# Reading a helical groove on an Rrf2 family regulator

An exposed tryptophan on a helix gives this site its character: a broad aromatic face, greasy enough to reward nonpolar side chains, with an arginine close by. It belongs to an Rrf2 family transcriptional regulator from Alkalispirochaeta, the target here, and the binder is a small protein of three helices. All structures and outcomes below are computed, each effect being read from a comparison of modelled interfaces; none is measured.

Target: MWSQKTRYALRAMIHLSLQGDRRVPAGDISRRCGIPRKYLETIMADLRRGGLVESSRGKTGGYRARKDPSTIVLADILELMEPELLRISPWEPEGGAEEPFLERFQRAFIEKARGATLAEAILQWQTLRNASDYSI

Starting binder: SVEELDKIIVILEKMAFRIMKEELKKLIKGLRKFDSLSEETKKKMIRDVKKLIKKLEKALENSVFPDESIGKEYVELLKELEKELAEAERRAQQ

Modelled complex:
């Protein structure tokens, strides 16, 4: 369902979310997420521009998730990485006119995608992993 | 590890697909009630649903589905949406 660039961005976001408040140097993100160095800067710039990560300089510098994983919603990542599917234009009613069908679909999808958090996905994986461990 | 990150991504993909499937099913039901709309609204709806189908087809072409059943369900929903649009278009020409 996702482009390769979106998959790389998701890997980075999940990894940073698992680090809590710890800042992660770009080189470590590249190695631990399997993101080619030549694409990493573009991906991290996009995530920073979208308000999903922040960066700092110095020996304690690096990247971290700007929000708690429980507040990072699926919609935030999709709006940034898959804009063609989820682009919403402002719509104003004209004398009782119905909202355009495409915009209604996109709004409804985005609104529900705001109910899905990165923390939920991480928790579901941890639950599945723990259940698999016990069934060995 | 990258493998664990990708498994979490698959969970996110399933969550997103479930939401999209729910909304597409509502869209299909709405197309079946098409005749009650004004002529101008019918024309805009047909145009907008055609744009949506093109976007969904492009997304499908660029996607990797780790779960083969999700990919099959995606294709089936697109076929159903196309069928309902063609029916609505035919009725609009009467």
């Amino acid at each position: 369902m996702w482009s390769q660039k979106t998959r790389y961005a998701l890997r980075a976001m999940i990894h940073l979310s698992l680090q809590g408040d710890r800042r992660v140097p770009a080189g470590d993100i590249s190695r631990r997420c399997g993101i080619p160095r030549k694409y990493l800067e573009t991906i991290m710039a996009d995530l920073r521009r979208g308000g999903l990560v922040e960066s700092s300089r110095g020996k304690t510098g690096g990247y971290r998730a700007r929000k708690d994983p429980s507040t990072i919603v699926l919609a935030d990542i999709l709006e940034l990485m898959e804009p063609e599917l989820l682009r919403i234009s402002p719509w104003e009613p004209e004398g009782g006119a119905e909202e355009p069908f495409l915009e209604r679909f996109q709004r409804a999808f985005i609104e529900k995608a705001r109910g899905a958090t990165l923390a939920e996905a991480i928790l579901q994986w941890q639950t599945l992993r723990n259940a698999s461990d016990y069934s060995i | 590890s990258v493998e664990e990150l990708d498994k979490i991504i698959v969970i996110l993909e399933k969550m997103a697909f479930r939401i999209m499937k729910e909304e597409l099913k509502k869209l299909i039901k709405g197309l079946r009630k098409f005749d009650s709309l004004s002529e101008e609204t019918k024309k805009k709806m047909i145009r907008d649903v055609k744009k949506l189908i093109k976007k969904l087809e492009k997304a499908l072409e660029n996607s990797v589905f780790p779960d083969e059943s999700i990919g099959k369900e995606y294709v089936e929903l697109l076929k159903e949406l196309e069928k309902e649009l063609a029916e609505a278009e035919r009725r609009a020409q009467q």

The tryptophan is W125 of the target, and the arginine is R129. In the starting model, binder helix 1 lies across this region. Its I8 and I11 pack on W125, while E4 packs there too and forms a salt bridge with R129. Further along the helix, L5 and I9 sit against target R11 and I14, and L24 and L27 meet target F105 and F101. Binder helix 2 adds contacts around F101 and L102. The starting binder is the first template; a variant replaces it only when it is predicted to bind better.

## E82A

Judged against the template, the E82A variant's predicted hold on the target is neither firmer nor looser. Position 82 is on binder helix 3, where the glutamate has no steady contact with the target, and the alanine has none either. Removing a charge that meets nothing probably costs nothing. The template stays as it was.

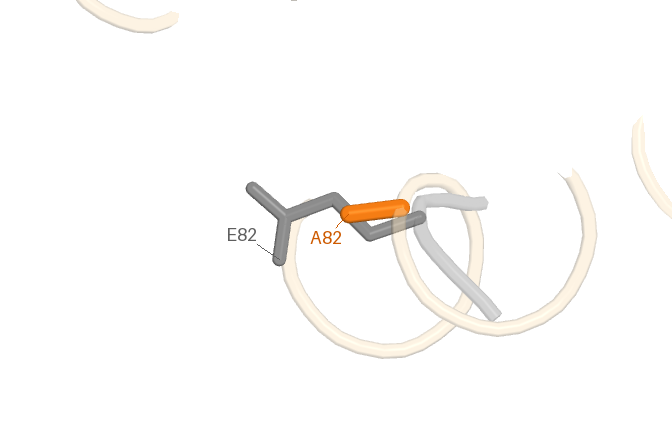
Close-up of E82A, with the old side chain gray and the new one orange; no target residue, which would be blue, is close enough to be drawn. Each close-up shows one of several predicted models, with close polar atoms joined by dashes; only those that persist from model to model count as bonds in the text.

## E4D

Variant E4D, scored against the target, shows no predicted change in affinity. E4, near the start of helix 1, packs on target W125 and pairs with R129. D4 keeps the packing but loses the salt bridge, and M15 of the binder no longer packs on target A116. Aspartate has the same charge on a shorter side chain, which may be why the bridge goes; the bridge itself seems to matter little. The template is unchanged.

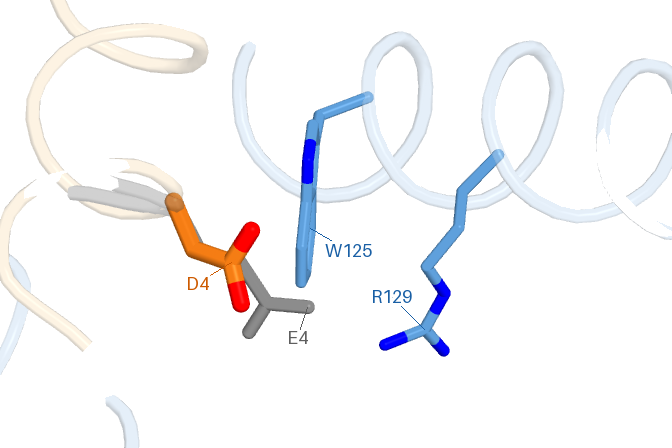
Close-up of E4D, with target residues W125 and R129 drawn.

## F34M/G71A/E82A

The F34M/G71A/E82A variant is predicted to bind the target more tightly than the template. The contacts do not explain it: loop position 34 and helix 3 positions 71 and 82 have no steady contact with the target before or after. E82A alone is neutral, so the gain may lie with F34M, G71A or the combination. Alanine generally suits a helix better than glycine does, which is one possible contribution. All three substitutions carry forward into a new template.

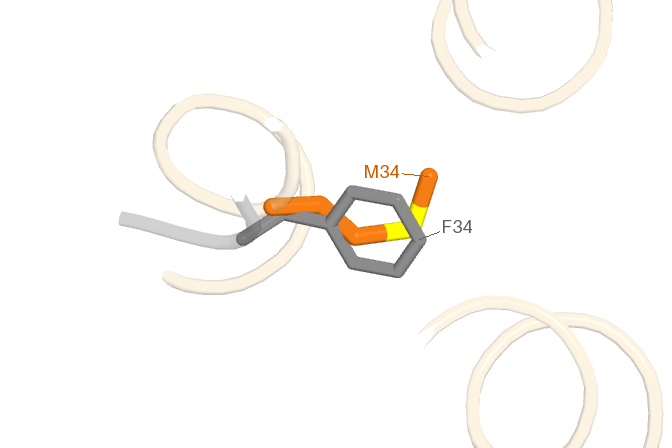
Close-up of F34M, with no target residue close enough to be drawn.

## L24R/N62D

For the L24R/N62D variant, binding is expected to be far weaker than the template's. L24, on helix 1, packs on target F105, which R24 scarcely reaches. In the loop before helix 3, N62 brushes target W2, S3 and Q4, and D62 has no steady contact. The pose also shifts: binder E22 and E23 lose their salt bridges with target K112, while E23 gains packing on F109 and L27 on F101. A charged arginine is probably a poor substitute for leucine beside a phenylalanine, though N62D is not tested apart from it. The template stays.

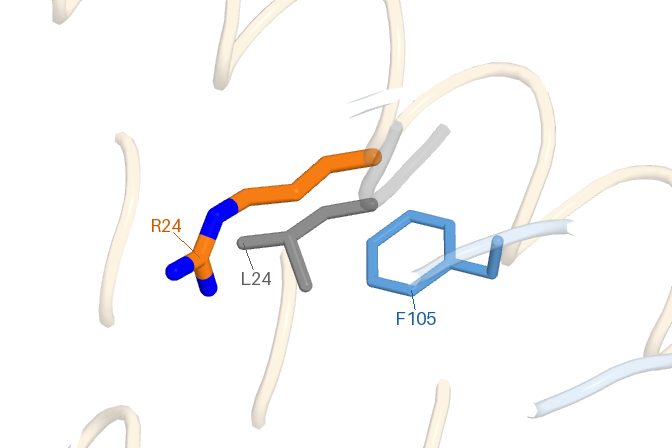
Close-up of L24R, with target residue F105 drawn.

## E4I/P66T

E4I/P66T in the binder is predicted to leave binding to the target as it is. In this template E4 packs on target W125, hydrogen-bonds to it and pairs with R129; I4 retains only the packing. Loop residue P66 merely grazes target R7, whereas T66 hydrogen-bonds to it. Binder K7 loses its packing on W125. Isoleucine's nonpolar surface suits the tryptophan, which may offset the lost polar contacts, but the new bond at T66 could contribute as well. The template does not change.

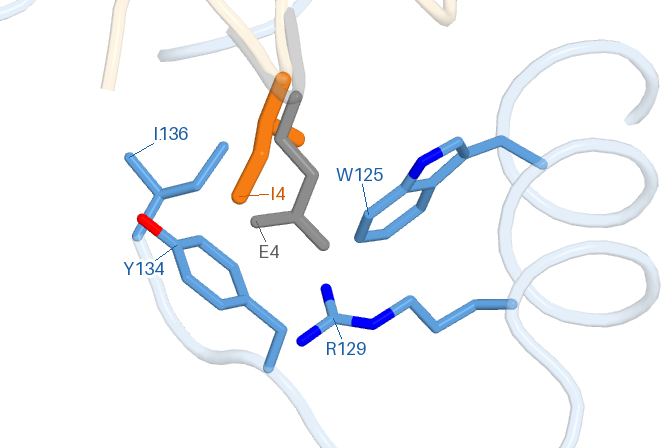
Close-up of E4I, with target residues W125, R129, Y134 and I136 drawn.

## E4D/K51E/V64D

Against the target, the E4D/K51E/V64D variant is predicted to perform worse than the template. D4 again packs on W125 without the bridge to R129. On helix 2, K51 hardly meets target L102, while E51 packs on it. In the loop, V64 and D64 both hydrogen-bond through their backbone to the backbone of target M1 and W2, but only the valine packs on Q4 and R7. Trading a nonpolar side chain for a charged one at 64 may hurt, yet the three substitutions are not separated. None is carried forward.

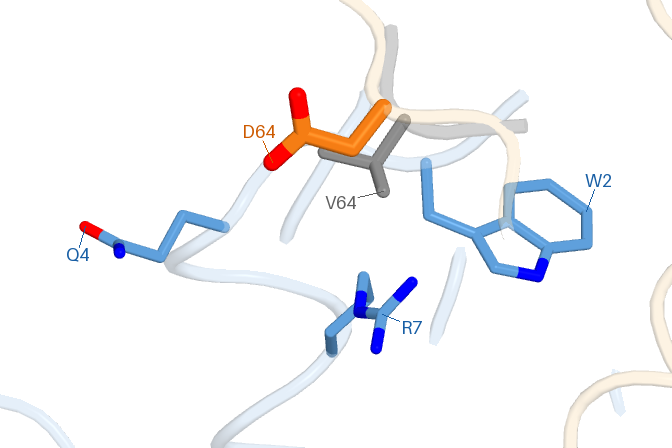
Close-up of V64D, with target residues W2, Q4 and R7 drawn.

## E89R

Judged against the template, the E89R variant's predicted hold on the target is firmer. E89, towards the end of helix 3, has no steady contact with the target; R89 forms a salt bridge with target E99. The pose shifts too. Binder L27 and L31 now pack on F101 and E23 on F109, while M20 leaves M1, E23 leaves K112 and M45 leaves F101. The likely reason is charge: a positive side chain suits the acidic stretch around E98 and E99, where a glutamate does not. R89 joins the template.

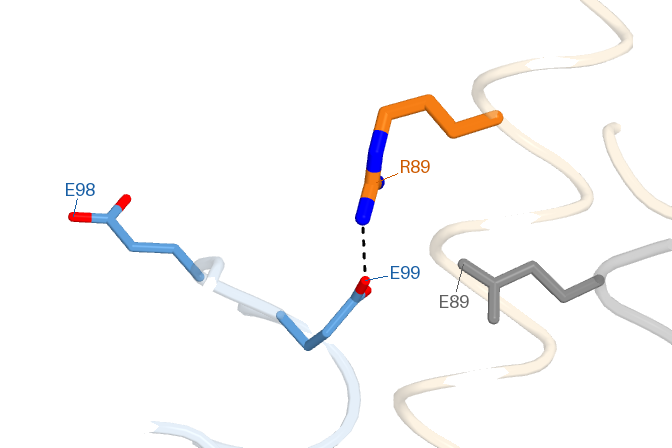
Close-up of E89R, the old binder laid onto the new pose, with target residues E98 and E99 drawn.

## I9R/E23R/Y74A

Variant I9R/E23R/Y74A, scored against the target, shows a large predicted loss in affinity. I9, on helix 1, packs on target L10, R11 and I14; R9 packs on L10 and R7, with its charge close to R7's like charge. E23 and R23 both pack on target F105 and F109. On helix 3, Y74 packs on target L85, F105 and F109 and hydrogen-bonds to Q106, all of which A74 gives up. Like charges at R9 and the missing aromatic ring at 74 are both plausible causes, but their shares cannot be told apart. The template stays.

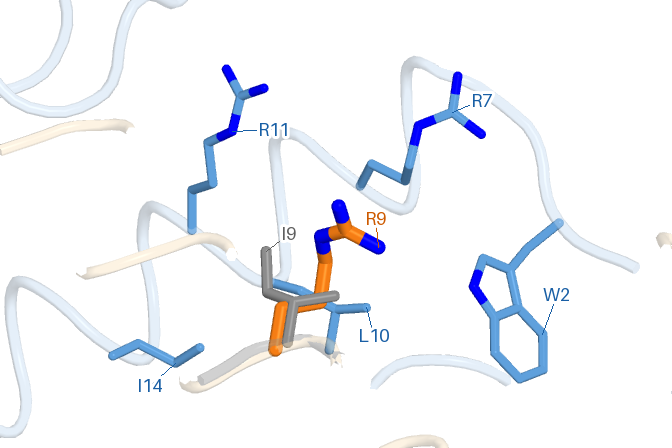
Close-up of I9R, with target residues W2, R7, L10, R11 and I14 drawn.

## E4D on the R89 template

The E4D variant of this newer template is predicted to bind the target about as tightly as the template does. As before, D4 keeps its packing on target W125 and loses the salt bridge with R129. This time binder I9 and L12 also gain packing on target W2. The result agrees with the earlier one: the packing on W125 seems to count for more than the bridge. E4 remains in the template.

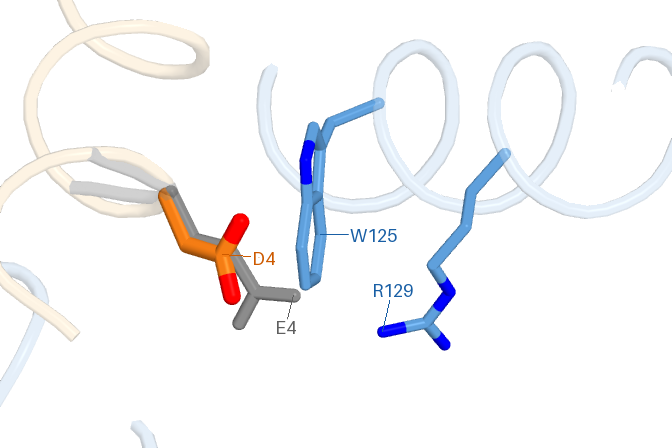
Close-up of E4D in this template, with target residues W125 and R129 drawn.

## I9E/M20Y

For the I9E/M20Y variant, binding is expected to be far weaker than the template's. E9 forms salt bridges with target R7 and R11 and packs on them, but gives up I9's packing on L10 and I14. Also on helix 1, M20 packs on target F109, and Y20 packs on both F109 and M1. Elsewhere, binder V2 loses C33, E68 loses W2 and Y74 loses F109, while L12 gains I14. Opposite charges meet here, so the likelier trouble is the nonpolar contact lost at 9, although M20Y may share the blame. The template is unchanged.

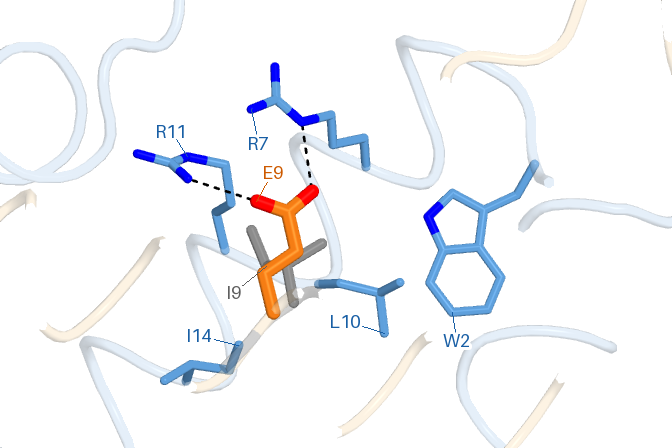
Close-up of I9E, with target residues W2, R7, L10, R11 and I14 drawn.

## A16L/L31I

A16L/L31I in the binder is predicted to strengthen binding to the target. A16, midway along helix 1, packs on target M1; L16 packs instead on W2, L74, F109 and A113. At the far end of the helix, L31 and I31 both pack on target F101. The larger nonpolar side chain at 16 probably covers more of the target's greasy surface, but the pair is not split, so L31I may contribute. Both substitutions enter the template.

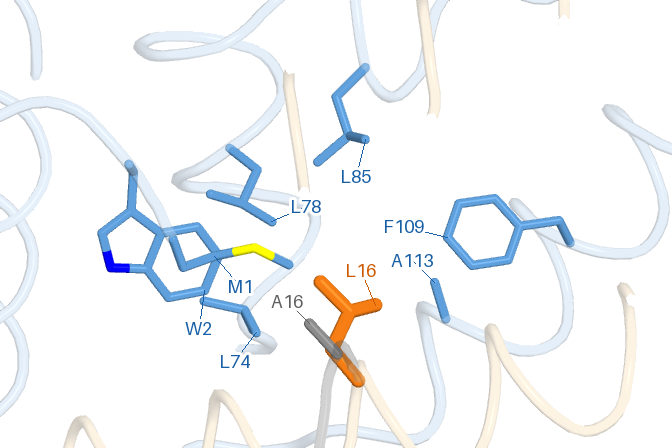
Close-up of A16L, with target residues M1, W2, L74, L78, L85, F109 and A113 drawn.

## F17L/M34Q

Against the target, the F17L/M34Q variant is predicted to perform on par with the template. On helix 1, F17 and L17 both pack on target M1. In the loop, M34 and Q34 both pack on target F101. Binder E68 gains a salt bridge with R7 and A71 a backbone hydrogen bond with the backbone of M1, while I19 loses A113. With the direct contacts kept, a level result is unsurprising. The template keeps F17 and M34.

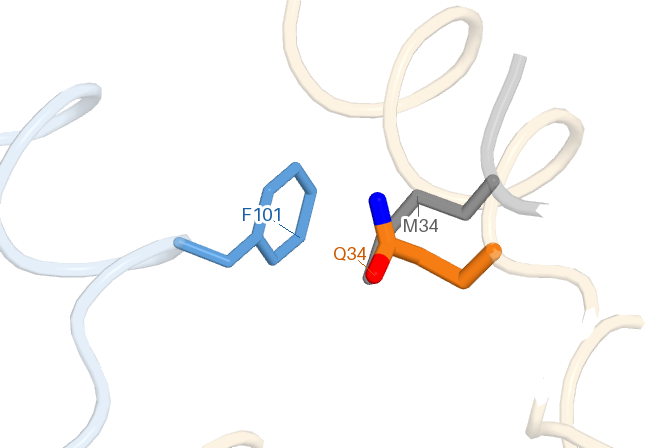
Close-up of M34Q, with target residue F101 drawn.

## E23Q/I31R/F65S

Judged against the template, the E23Q/I31R/F65S variant's predicted hold on the target is far looser. On helix 1, E23 packs on target F105 and F109, and Q23 on F109 and K112. I31 packs on target F101, but R31 has no steady contact. Loop residue F65 packs on target R7, which S65 only grazes. As the pose shifts, L16, M34 and A71 lose packing on target F109, F101 and L85 respectively; K33 gains packing on F101, and S38 gains hydrogen bonds to E99. Losing nonpolar side chains at 31 and 65 probably hurts, without either being singled out. The template stays.

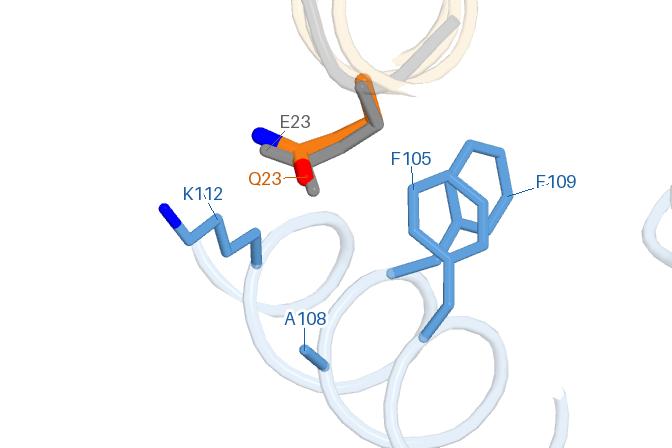
Close-up of E23Q, with target residues F105, A108, F109 and K112 drawn.

## E4R/Y74W/L85Y

Variant E4R/Y74W/L85Y, scored against the target, shows a predicted loss in affinity. R4 still packs on target W125, but its positive charge cannot pair with R129. W74 keeps Y74's packing on target L85, F105 and F109, and exchanges the hydrogen bond to Q106 for one to the backbone of target L85. The binder's own L85, on helix 3, packs on target E99 and L102; Y85 has no steady contact. Binder L16 and I19 also leave A113, and I31 leaves F101, while M20 gains M1 and L78 gains I88. The lost leucine contact at 85 is a reasonable suspect, not an isolated cause. Nothing is carried forward.

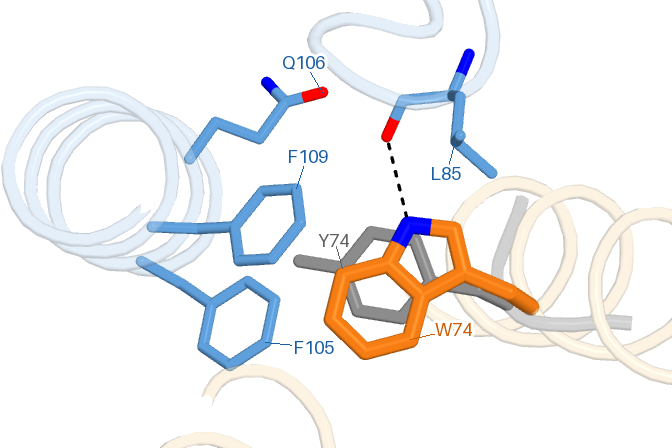
Close-up of Y74W, with target residues L85, F105, Q106 and F109 drawn.

## M34L/V75I

The M34L/V75I variant is predicted to bind the target about as tightly as the template. M34 and L34 both pack on target F101. On helix 3, V75 packs on target E84, and I75 reaches L85 as well. Around them, binder E13 gains a salt bridge with R7 and L78 gains packing on Q106, while A71 loses L85, Y74 loses its hydrogen bond to Q106 and L78 loses P90. Each substitution exchanges one nonpolar side chain for another, which may be why little changes overall. The template remains the same.

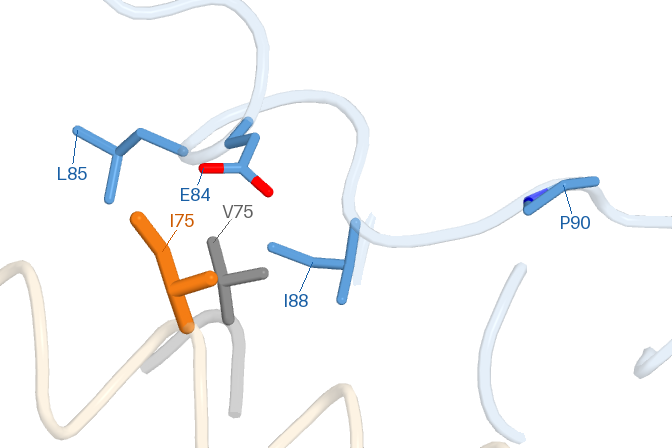
Close-up of V75I, with target residues E84, L85, I88 and P90 drawn.

## I8F

For the I8F variant, we'd expect binding to be weaker than the template's. I8, on helix 1, packs on target I14, A121, I122 and W125; F8 keeps all of these except A121. Nearby, binder I9 loses R11, L16 loses L74 and I19 loses A113. Both side chains are nonpolar, so size is the likelier problem: the bulkier ring may disturb a closely packed helix. This substitution stands alone, so the predicted loss belongs to it. I8 stays.

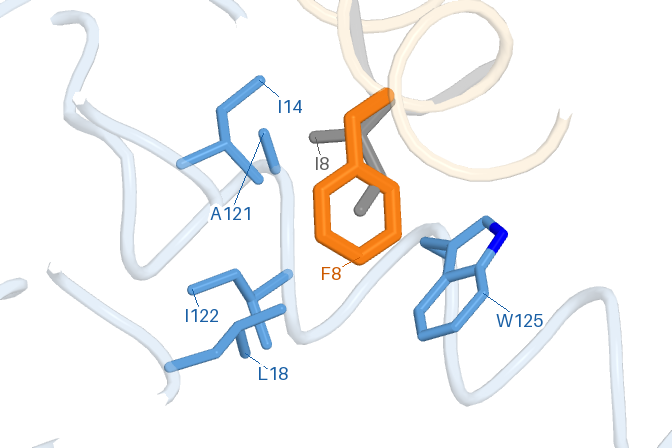
Close-up of I8F, with target residues I14, L18, A121, I122 and W125 drawn.

## The resulting design

The best design overall is the template left standing, which differs from the starting binder by A16L/L31I/F34M/G71A/E82A/E89R. It is predicted to bind far better than the start, and its modelled interface is a confident one, though whether it binds in reality is unknown.

Final binder: SVEELDKIIVILEKMLFRIMKEELKKLIKGIRKMDSLSEETKKKMIRDVKKLIKKLEKALENSVFPDESIAKEYVELLKELAKELAEARRRAQQ

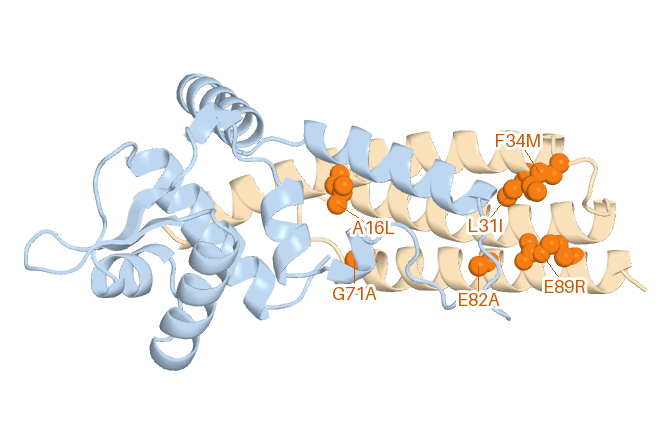
The whole final complex, target pale blue and binder pale orange, with the side chains that differ from the start shown as orange spheres.

## What this target wants from a binder

The predictions favor a nonpolar helix 1 laid along the target's groove. I8 and I11 serve W125, and at 8 isoleucine is preferred to phenylalanine. Position 9 wants a nonpolar side chain against L10 and I14: arginine and glutamate both appear only in much weaker variants, though always in company. Leucine at 16 belongs to a favorable pair and reaches W2, L74, F109 and A113. Leucine at 24 and leucine or isoleucine at 31 suit the phenylalanines F105 and F101, and arginine at either position is best avoided, with the caution that it was never tried alone.

Position 4 is forgiving. Aspartate is neutral by itself, and isoleucine is neutral alongside P66T, so packing on W125 appears to matter more than pairing with R129. Loop position 34 also tolerates change, with methionine, leucine and glutamine giving similar results in the later template.

Helix 3 supplies the other edge. Tyrosine at 74 offers an aromatic ring to F105 and F109 and a hydrogen bond to Q106; alanine and tryptophan there occur only in weaker combinations. Leucine at 85 covers L102. Beyond it the target turns acidic, and positive side chains fit: R89 pairs with E99, the clearest charge gain, while K79 and R90 pair with E84 and E94.

The broad lesson is to match the surface: nonpolar side chains along the groove, positive ones at the acidic edge. A new salt bridge is a doubtful trade for a buried nonpolar contact, and extra bulk is not automatically a gain.